The target is cytochrome c from Bradyrhizobium quebecense: MKAMPFAAVLVAMSVAATIPTSWAESLPAASNSERYVPQLANIMTAAQLQHLKLWSAGTARNWPLAAYELQQIKESLVEAALLYRGIPVSNITTLASTISVISEAIDRKDPDRFVKEFGELTKGCNSCHQSMDRAFIVLRTPAEQPFSNQAFQPKGKP

The starting design is a 75-residue minibinder: MSAPERFRERYPNWPPPAALPRGDGAGDPRARELFRELAEAFEAGDDARFYAVFARIKRELPLDSVLELLEVDGD

The two are predicted to dock like this:
């Protein structure tokens, strides 16, 4: 007599033997008590990705995506300011004015203004790192769009 | 155990309660309201409400409106 298919035996053993009530109950439930308070370095890692995505979107003239990524940078800076009160507010205030200027360039769909003001945002990021004794952290205008798993061209654009 | 001690035990990376800005004085009225709600949820130990208000602050307020309130209450 042929034995049961190997896959059927594995599935039965996995489902019946390896999902005890205690294991299933130890998995994270979707509850507020499981929220994580990010470290500043993790907030800045997200901001770095958002900075790169902002550039990728603006240079592709995907203005809705550029606005979304700029909003995400703003939210990251608010989060850092609220969670880490040791950051001097003056360091972040300069970034707020720069964000407003880029927002205007995005609203006007002005690619030349966007490129110029993105450079000023990048300088603002580095100025804050310098004032925080972190001058070894240097951001630059991205050389390329590295996200092979996201399209940055606007819908319907060749 | 005091409210600040309970909060630090559960959320060791969050600022102490005395450092949370209060929603009074000058500045954006919407920002003042949200910061007041944040402080109230924190003092009540209402973690779900605290995180919901925190997310609204991040999403809804301009950065300069937040910084203005932090500057008044902070160093």
């Amino acid at each position: 007599m042929k034995a049961m298919p190997f896959a059927a035996v594995l599935v039965a053993m996995s489902v019946a033997a390896t999902i005890p009530t205690s294991w299933a109950e130890s998995l994270p439930a979707a509850s507020n008590s499981e929220r994580y308070v990010p470290q500043l370095a993790n907030i800045m890692t997200a901001a770095q990705l958002q900075h790169l995505k902002l550039w990728s979107a603006g240079t592709a003239r995907n203005w809705p995506l550029a606005a979304y990524e700029l909003q995400q940078i703003k939210e990251s800076l608010v989060e850092a300011a609220l969670l880490y009160r040791g950051i001097p507010v003056s360091n972040i205030t300069t970034l707020a004015s720069t964000i407003s200027v880029i927002s205007e360039a995005i609203d006007r769909k002005d690619p030349d203004r966007f490129v110029k003001e993105f450079g000023e945002l990048t300088k603002g990021c580095n100025s804050c790192h310098q004032s925080m004794d972190r001058a070894f952290i240097v951001l630059r205008t991205p050389a390329e769009q590295p996200f092979s798993n996201q399209a940055f061209q606007p819908k319907g654009k060749p | 155990m005091s409210a600040p001690e309970r909060f630090r035990e559960r959320y060791p990376n969050w600022p102490p309660p005395a450092a949370l800005p209060r929603g009074d004085g000058a500045g954006d009225p919407r920002a003042r309201e949200l910061f007041r709600e944040l402080a109230e949820a924190f003092e009540a130990g209402d973690d779900a409400r605290f995180y919901a208000v925190f997310a609204r602050i991040k999403r809804e307020l301009p950065l300069d409106s937040v910084l203005e309130l932090l500057e008044v209450d902070g160093d």

The site centres on a helical surface, where nonpolar target residues L77, V78, A81, L82, L83, V89, I92 and A96 lie beside charged target residues K74, E75, E79 and R85. All structures and outcomes here are computed, and none has been confirmed by experiment.

Each variant is built on the incumbent, the best design so far, and compared with it. Target residues are labelled as such, and all others belong to the binder.

## Variant 1

Problem: F54 rests against target E79, L82 and L83. In helix 4, L63 sits among target K74, L77, V78, I92 and A96, D64 grazes target A96, and E71 meets target V89. Does F54Y+L63Q+D64N+E71Q make the binder stick better?

Solution: No, predicted binding is far worse, and no reliable pose emerges. Adding polar groups at two largely nonpolar contacts is a plausible cause.

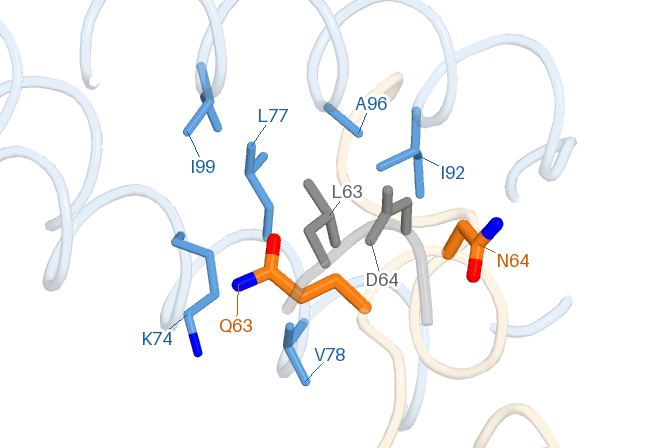
L63Q+D64N is overlaid on the incumbent's pose near target V78, I92 and A96, with old side chains gray, new ones orange and target residues blue. Only one of the repeated predictions is pictured each time, with dashes for its possible hydrogen bonds; only those that persist from model to model count as bonds in the text.

## Variant 2

Problem: Along helix 4, L67 contacts target V89, I92 and T93, L70 contacts target A81, L82 and R85, and E71 meets target V89. Does L67F+L70I+E71D strengthen or weaken the complex?

Solution: It weakens the modelled complex. The binder shifts, F67 loses target T93, I70 loses target R85, and D71 has no stable partner. Shape may matter here as well as hydrophobicity.

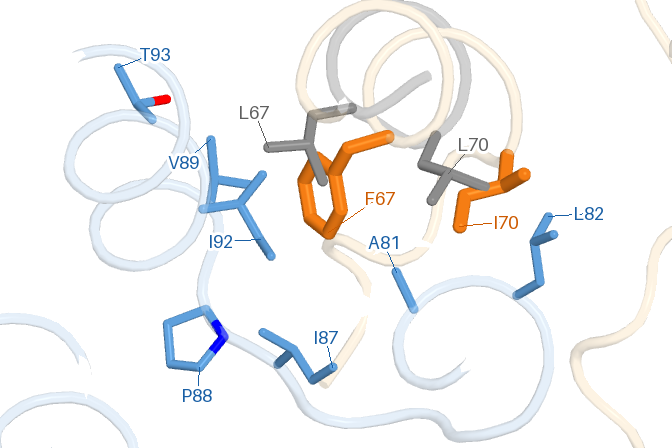
L67F+L70I appears with target A81, L82, V89 and I92.

## Variant 3

Problem: F35 in helix 2 touches target L82, the loop backbone at L61 hydrogen-bonds to target K74, and L63 occupies the patch around target V78. Does F35I+L61G+L63Y affect binding at all?

Solution: Yes, predicted binding weakens greatly, leaving the placement uncertain. Tyrosine may crowd the patch, while glycine may loosen the loop.

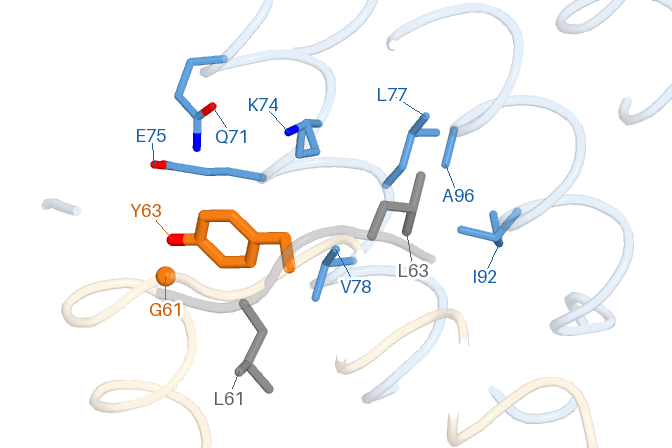
L61G+L63Y appears with target K74, V78 and I92.

## Variant 4

Problem: N13 brushes target L83, L61 bonds through its backbone to target K74, and D73 grazes target R85. Does N13F+L61E+D73Y improve binding?

Solution: No, computed binding is worse. F13 reaches target Y84 and E61 keeps the backbone bond, while Y73 makes no lasting contact. These contacts do not clearly explain the decline.

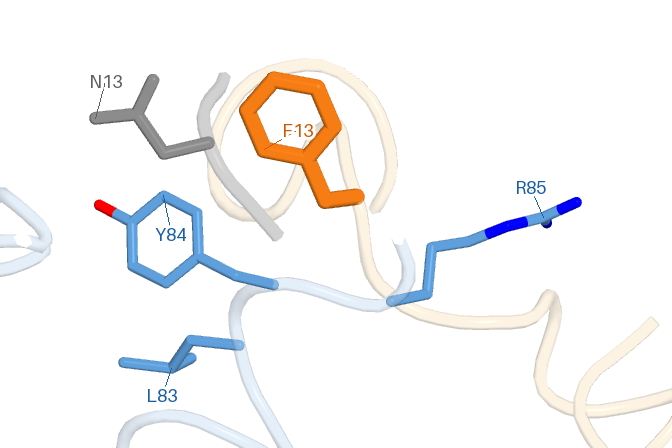
N13F is shown beside target L83, Y84 and R85.

## Variant 5

Problem: F35 touches target L82, L63 and L67 share target I92, and G74 skims target R85. Does F35L+L63H+L67N+G74D strengthen or weaken the complex?

Solution: It sharply weakens the predicted complex. The binder docks differently, with H63 hydrogen-bonding to target R85 and N67 against target Y84. These polar replacements probably cannot hold helix 4 on its nonpolar patch.

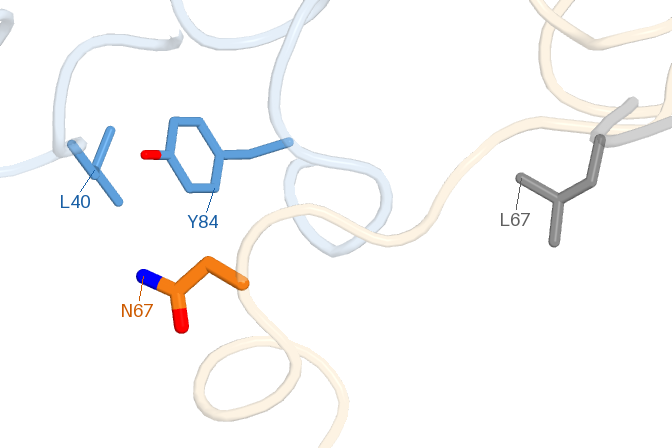
L67N is shown with target L40 and Y84.

## Variant 6

Problem: N13 and D73 lightly touch target L83 and R85 respectively, P21 has no stable contact, and L63 lies against target K74 and V78. Does N13Q+P21N+L63K+D73F do anything to binding?

Solution: Yes, expected binding falls steeply, with no dependable pose. Lysine likely suits neither the nonpolar patch nor the positive charge of target K74.

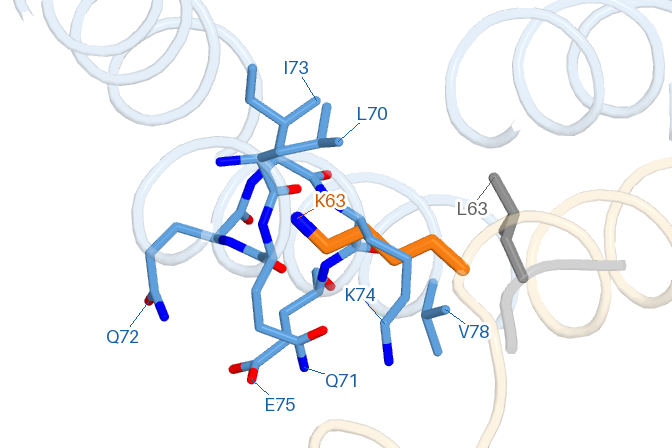
L63K is overlaid on the incumbent's pose near target Q71, K74 and V78.

## Variant 7

Problem: In helix 3, Y51 contacts target R35 and K58 forms a salt bridge with target E79. L61 bonds to target K74, and L67 meets target V89, I92 and T93. Does Y51D+K58E+L61H+L67Y help the binder stick?

Solution: No, predicted binding is much worse, and the pose is unresolved. Repulsion between E58 and target E75 and E79 is one possible contributor.

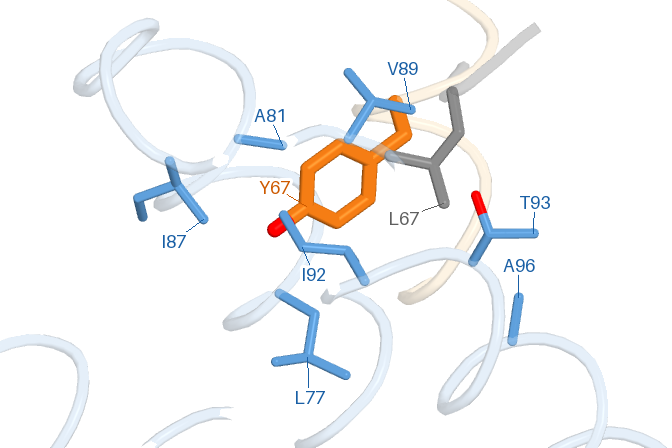
L67Y is overlaid on the incumbent's pose near target V89, I92 and T93.

## Variant 8

Problem: Y51 leans on target R35, while A3, loop residue L20 and L69 lack stable target contacts. Does A3T+L20F+Y51E+L69I strengthen or weaken the complex?

Solution: It strengthens the modelled complex, and this variant becomes the incumbent. In a shifted pose, F20 reaches target L82 and E51 just brushes target Y36. The larger ring may cover more nonpolar surface, though its contribution is not isolated.

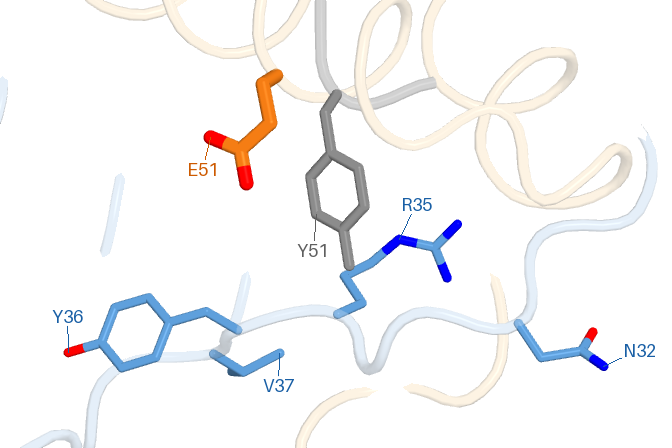
Y51E appears beside target R35, Y36 and V37.

## Variant 9

Problem: T3 and P4 in helix 1 make no lasting target contact, and A19 grazes target R85. Does T3A+P4L+A19E affect binding at all?

Solution: Yes, it weakens predicted binding. The pose moves and none of the new residues engages the target, so the contacts offer little explanation.

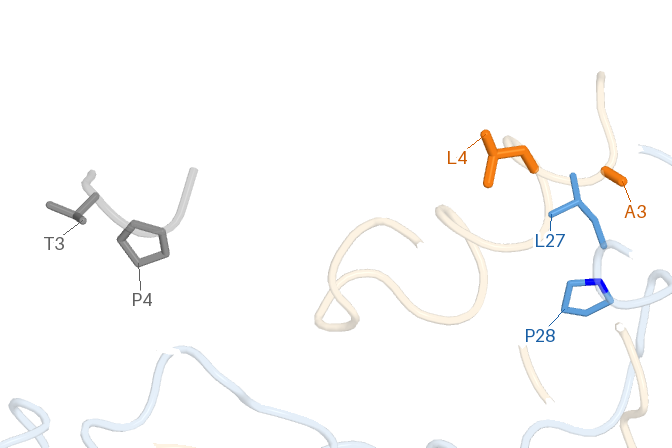
T3A+P4L is shown with target L27 and P28.

## Variant 10

Problem: P17 touches target R85, F35 meets target L82, and L63 covers the patch around target V78. F42 has no regular target partner. Does P17E+F35K+F42L+L63K improve binding?

Solution: No, computed binding is far worse, without a trustworthy pose. Burying lysines at two hydrophobic contacts is probably costly.

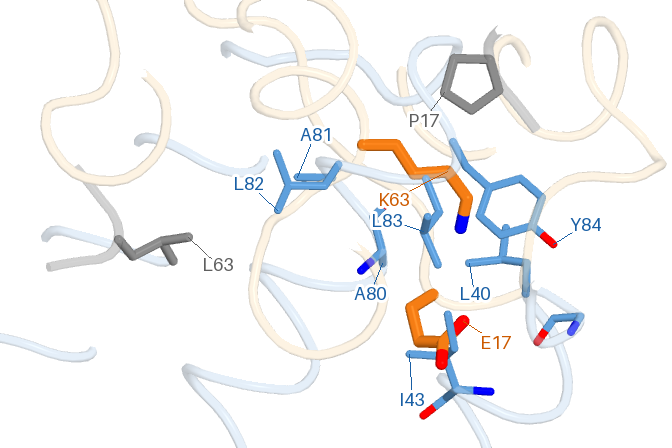
P17E+L63K is overlaid on the incumbent's pose, with target L82, L83 and Y84 drawn.

## Variant 11

Problem: P12 in helix 1, A18 in a loop and V72 in helix 4 all lack persistent target contacts. Does P12L+A18E+V72A strengthen or weaken the complex?

Solution: It strengthens the predicted complex, and these substitutions join the incumbent. L12 grazes target Q39, E18 and A72 remain unengaged, and unchanged D73 gains a salt bridge to target R85. The benefit may therefore be indirect.

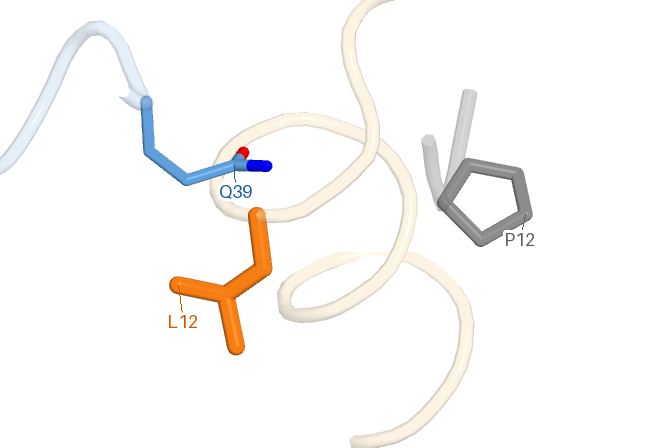
P12L appears beside target Q39.

## Variant 12

Problem: Neither P4 nor the helix 3 residues R49 and A55 consistently touch the target. Does P4L+R49A+A55Q do anything to binding?

Solution: Yes, expected binding weakens. The binder shifts, R10 meets target Y84, and W14 loses target L40, Y84 and G86. Variant 9 also carries P4L and shifts, hinting that this proline helps position the binder.

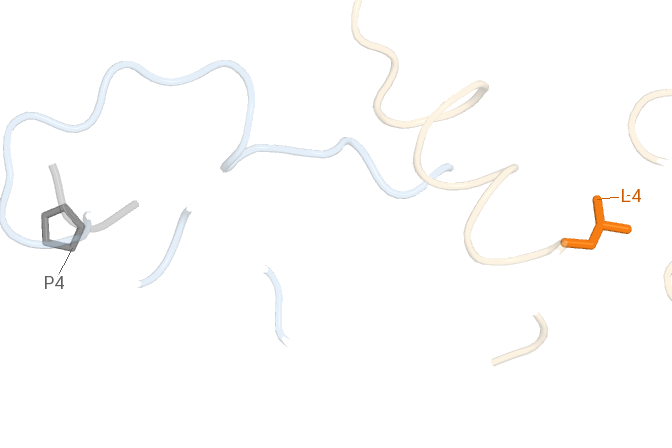
P4L is shown with no target residue near enough to draw.

## Variant 13

Problem: Y11 contacts target F136, and loop residue W14 spans target L40, Y84, G86, I87 and M132. P16 meets target V37, and D47 forms a salt bridge with target R35. Does Y11P+W14L+P16A+D47P make the binder stick better?

Solution: No, predicted binding is worse. L14 keeps target Y84, G86 and M132, but the other listed contacts disappear. Those losses may add up, and the new prolines could disturb helices 1 and 3.

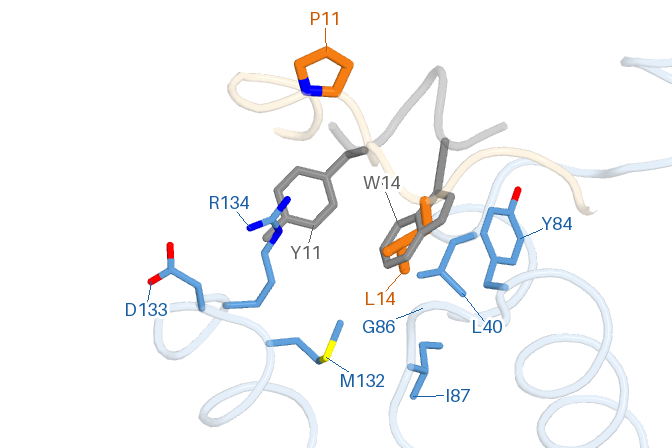
Y11P+W14L appears with target L40, Y84, I87 and M132.

## Variant 14

Problem: P15 skims target L83, F54 in helix 3 covers target E79, L82 and L83, and V66 in helix 4 meets target V78 and L82. Does P15A+F54L+V66K strengthen or weaken the complex?

Solution: It greatly weakens the modelled complex, and no clear pose results. Removing a ring and adding a charge probably spoils the packing around target L82.

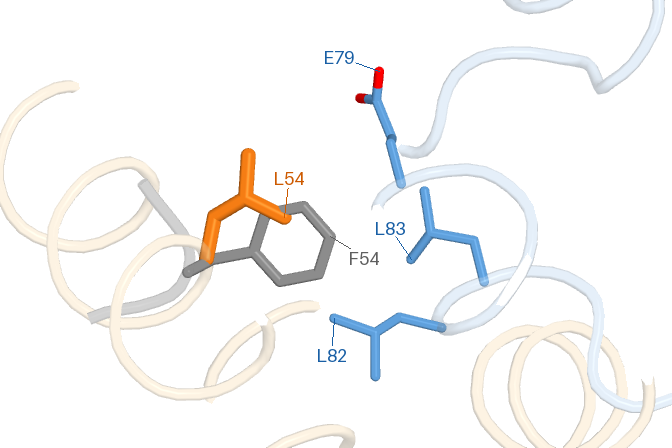
F54L is overlaid on the incumbent's pose near target E79, L82 and L83.

## Variant 15

Problem: R59 makes a backbone hydrogen bond with target Q71, L63 sits by target V78 and I92, and L67 touches target V89 and I92. Does R59E+L63S+L67V affect binding at all?

Solution: Yes, predicted binding drops sharply, with no reliable placement. The smaller serine and valine may leave the surface around target I92 poorly covered.

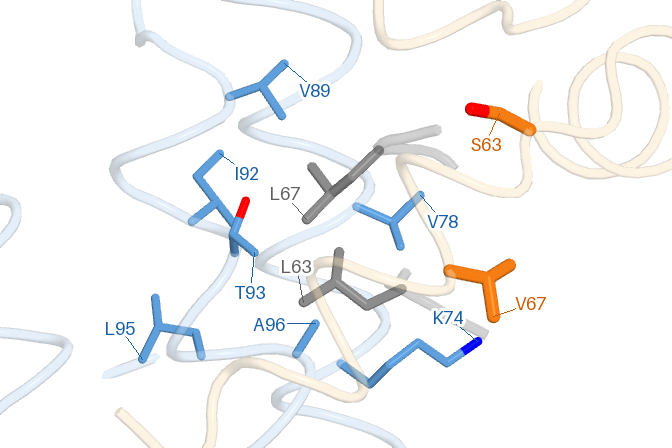
L63S+L67V is overlaid on the incumbent's pose near target V78, V89 and I92.

## Variant 16

Problem: E51 brushes target R35 and Y36, E60 grazes target K74, and L63 and L67 both rest on target I92. Does E51D+E60R+L63N+L67I improve binding?

Solution: No, computed binding is much worse, and the pose is uncertain. Asparagine is close to leucine in size but polar, so lost hydrophobic contact is a likely factor.

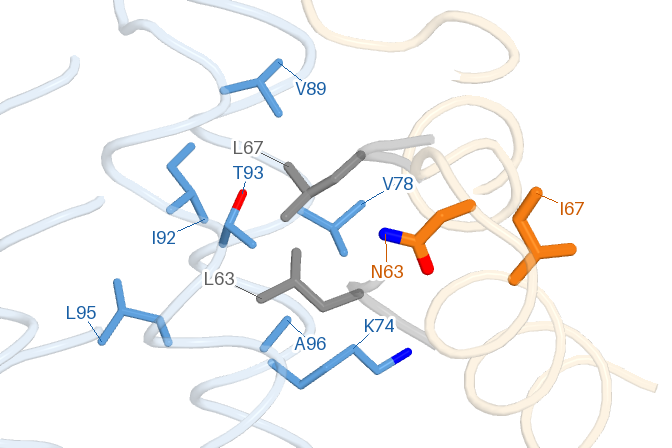
L63N+L67I is overlaid on the incumbent's pose near target V78, I92 and A96.

## Variant 17

Problem: W14 spreads across target L40, Y84, G86, I87 and M132. Light contacts link L12 to target Q39, E51 to target R35 and Y36, and E71 to target V89. Does L12S+W14P+E51L+E71R strengthen or weaken the complex?

Solution: It does neither: predicted binding is about the same, and the incumbent stays. P14 keeps only target Y84, but R71 settles against target V89, N13 meets target Q39, and L70 gains a backbone hydrogen bond with target R85. These gains may offset losing tryptophan.

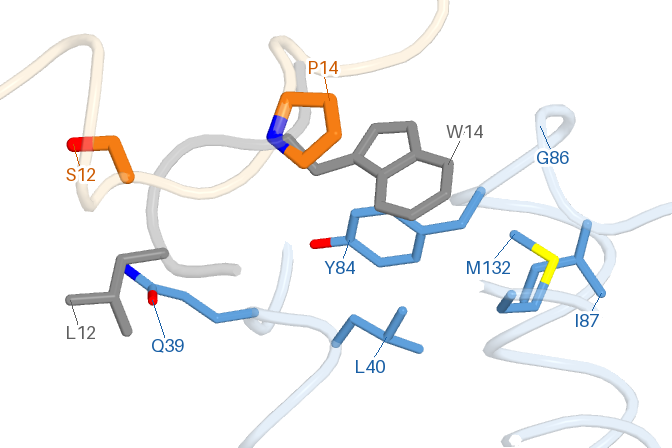
L12S+W14P appears with target Q39, L40, Y84 and M132.

## Variant 18

Problem: P17 touches target L83, and D46 has no stable contact. K58 lies along target E75 and V78 and forms a salt bridge with target E79. Does P17S+D46E+K58N do anything to binding?

Solution: Yes, modelled binding weakens. N58 makes backbone hydrogen bonds with target Q71 and K74 but loses the salt bridge. As the binder shifts, R6 pairs with target E79, S17 disengages and W14 loses contacts. Lysine's reach and charge may help hold the earlier pose.

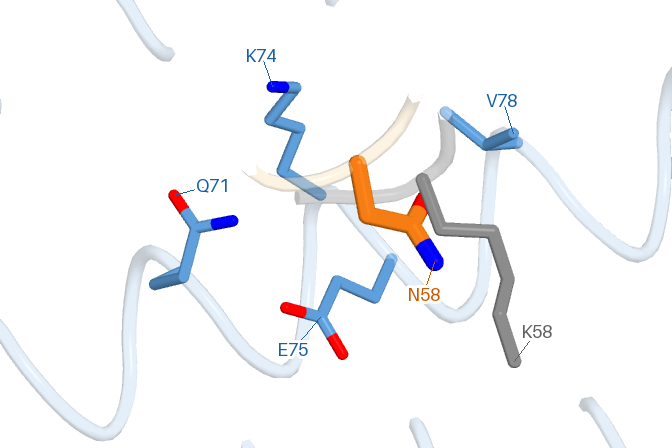
K58N is shown with target Q71, K74, E75 and V78.

## Variant 19

Problem: F42 meets target R35, K58 pairs with target E79, L63 fills the patch around target V78 and I92, and L70 contacts target A81, L82 and R85. Does F42Y+K58R+L63M+L70F help the binder stick?

Solution: No, predicted binding is far worse. R58 preserves the salt bridge, but the pose moves, M63 loses target V78 and I92, and F70 loses target A81 and L82. Even these conservative replacements seem, together, to fit poorly.

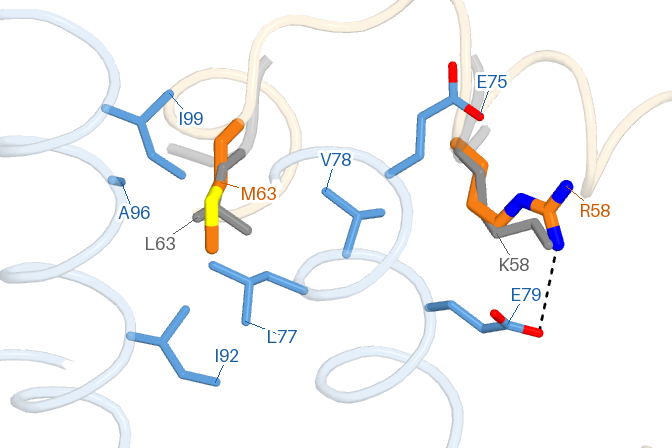
K58R+L63M appears with target V78, E79, I92 and A96.

## What the target wants

The best design overall is variant 11: MSTPERFRERYLNWPPPEAFPRGDGAGDPRARELFRELAEAFEAGDDARFEAVFARIKRELPLDSVLEILEADGD

It carries A3T+P12L+A18E+L20F+Y51E+L69I+V72A and is predicted to bind far better than the start, with a confidently modelled interface.

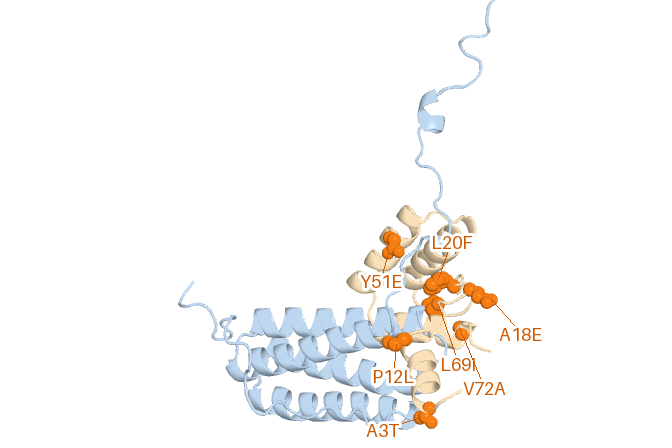
The final complex shows the target in pale blue and the binder in pale orange, with side chains that differ from the start as orange spheres.

The predictions favor a closely fitted aliphatic face on helix 4, with L63, V66, L67 and L70 covering target V78, A81, L82, V89 and I92. Leucine at binder position 63 has the most consistent support: every variant replacing it fares far worse, although none changes it alone. Aromatic F20, F35 and F54 complete the packing around target L82.

At the rim, the favored design matches charges, pairing K58 with target E79, D47 with target R35, and D73 with target R85. Backbone hydrogen bonds tie the end of helix 3 and the following loop to target Q71 and K74. W14 makes broad contact but appears replaceable when other contacts compensate.

The predictions disfavor variants that put polar or charged groups on the hydrophobic face, reshape its leucines, or remove the positive charge at binder position 58. They favor keeping that core and exploring its periphery, while watching for shifts in pose that even substitutions outside the interface can bring.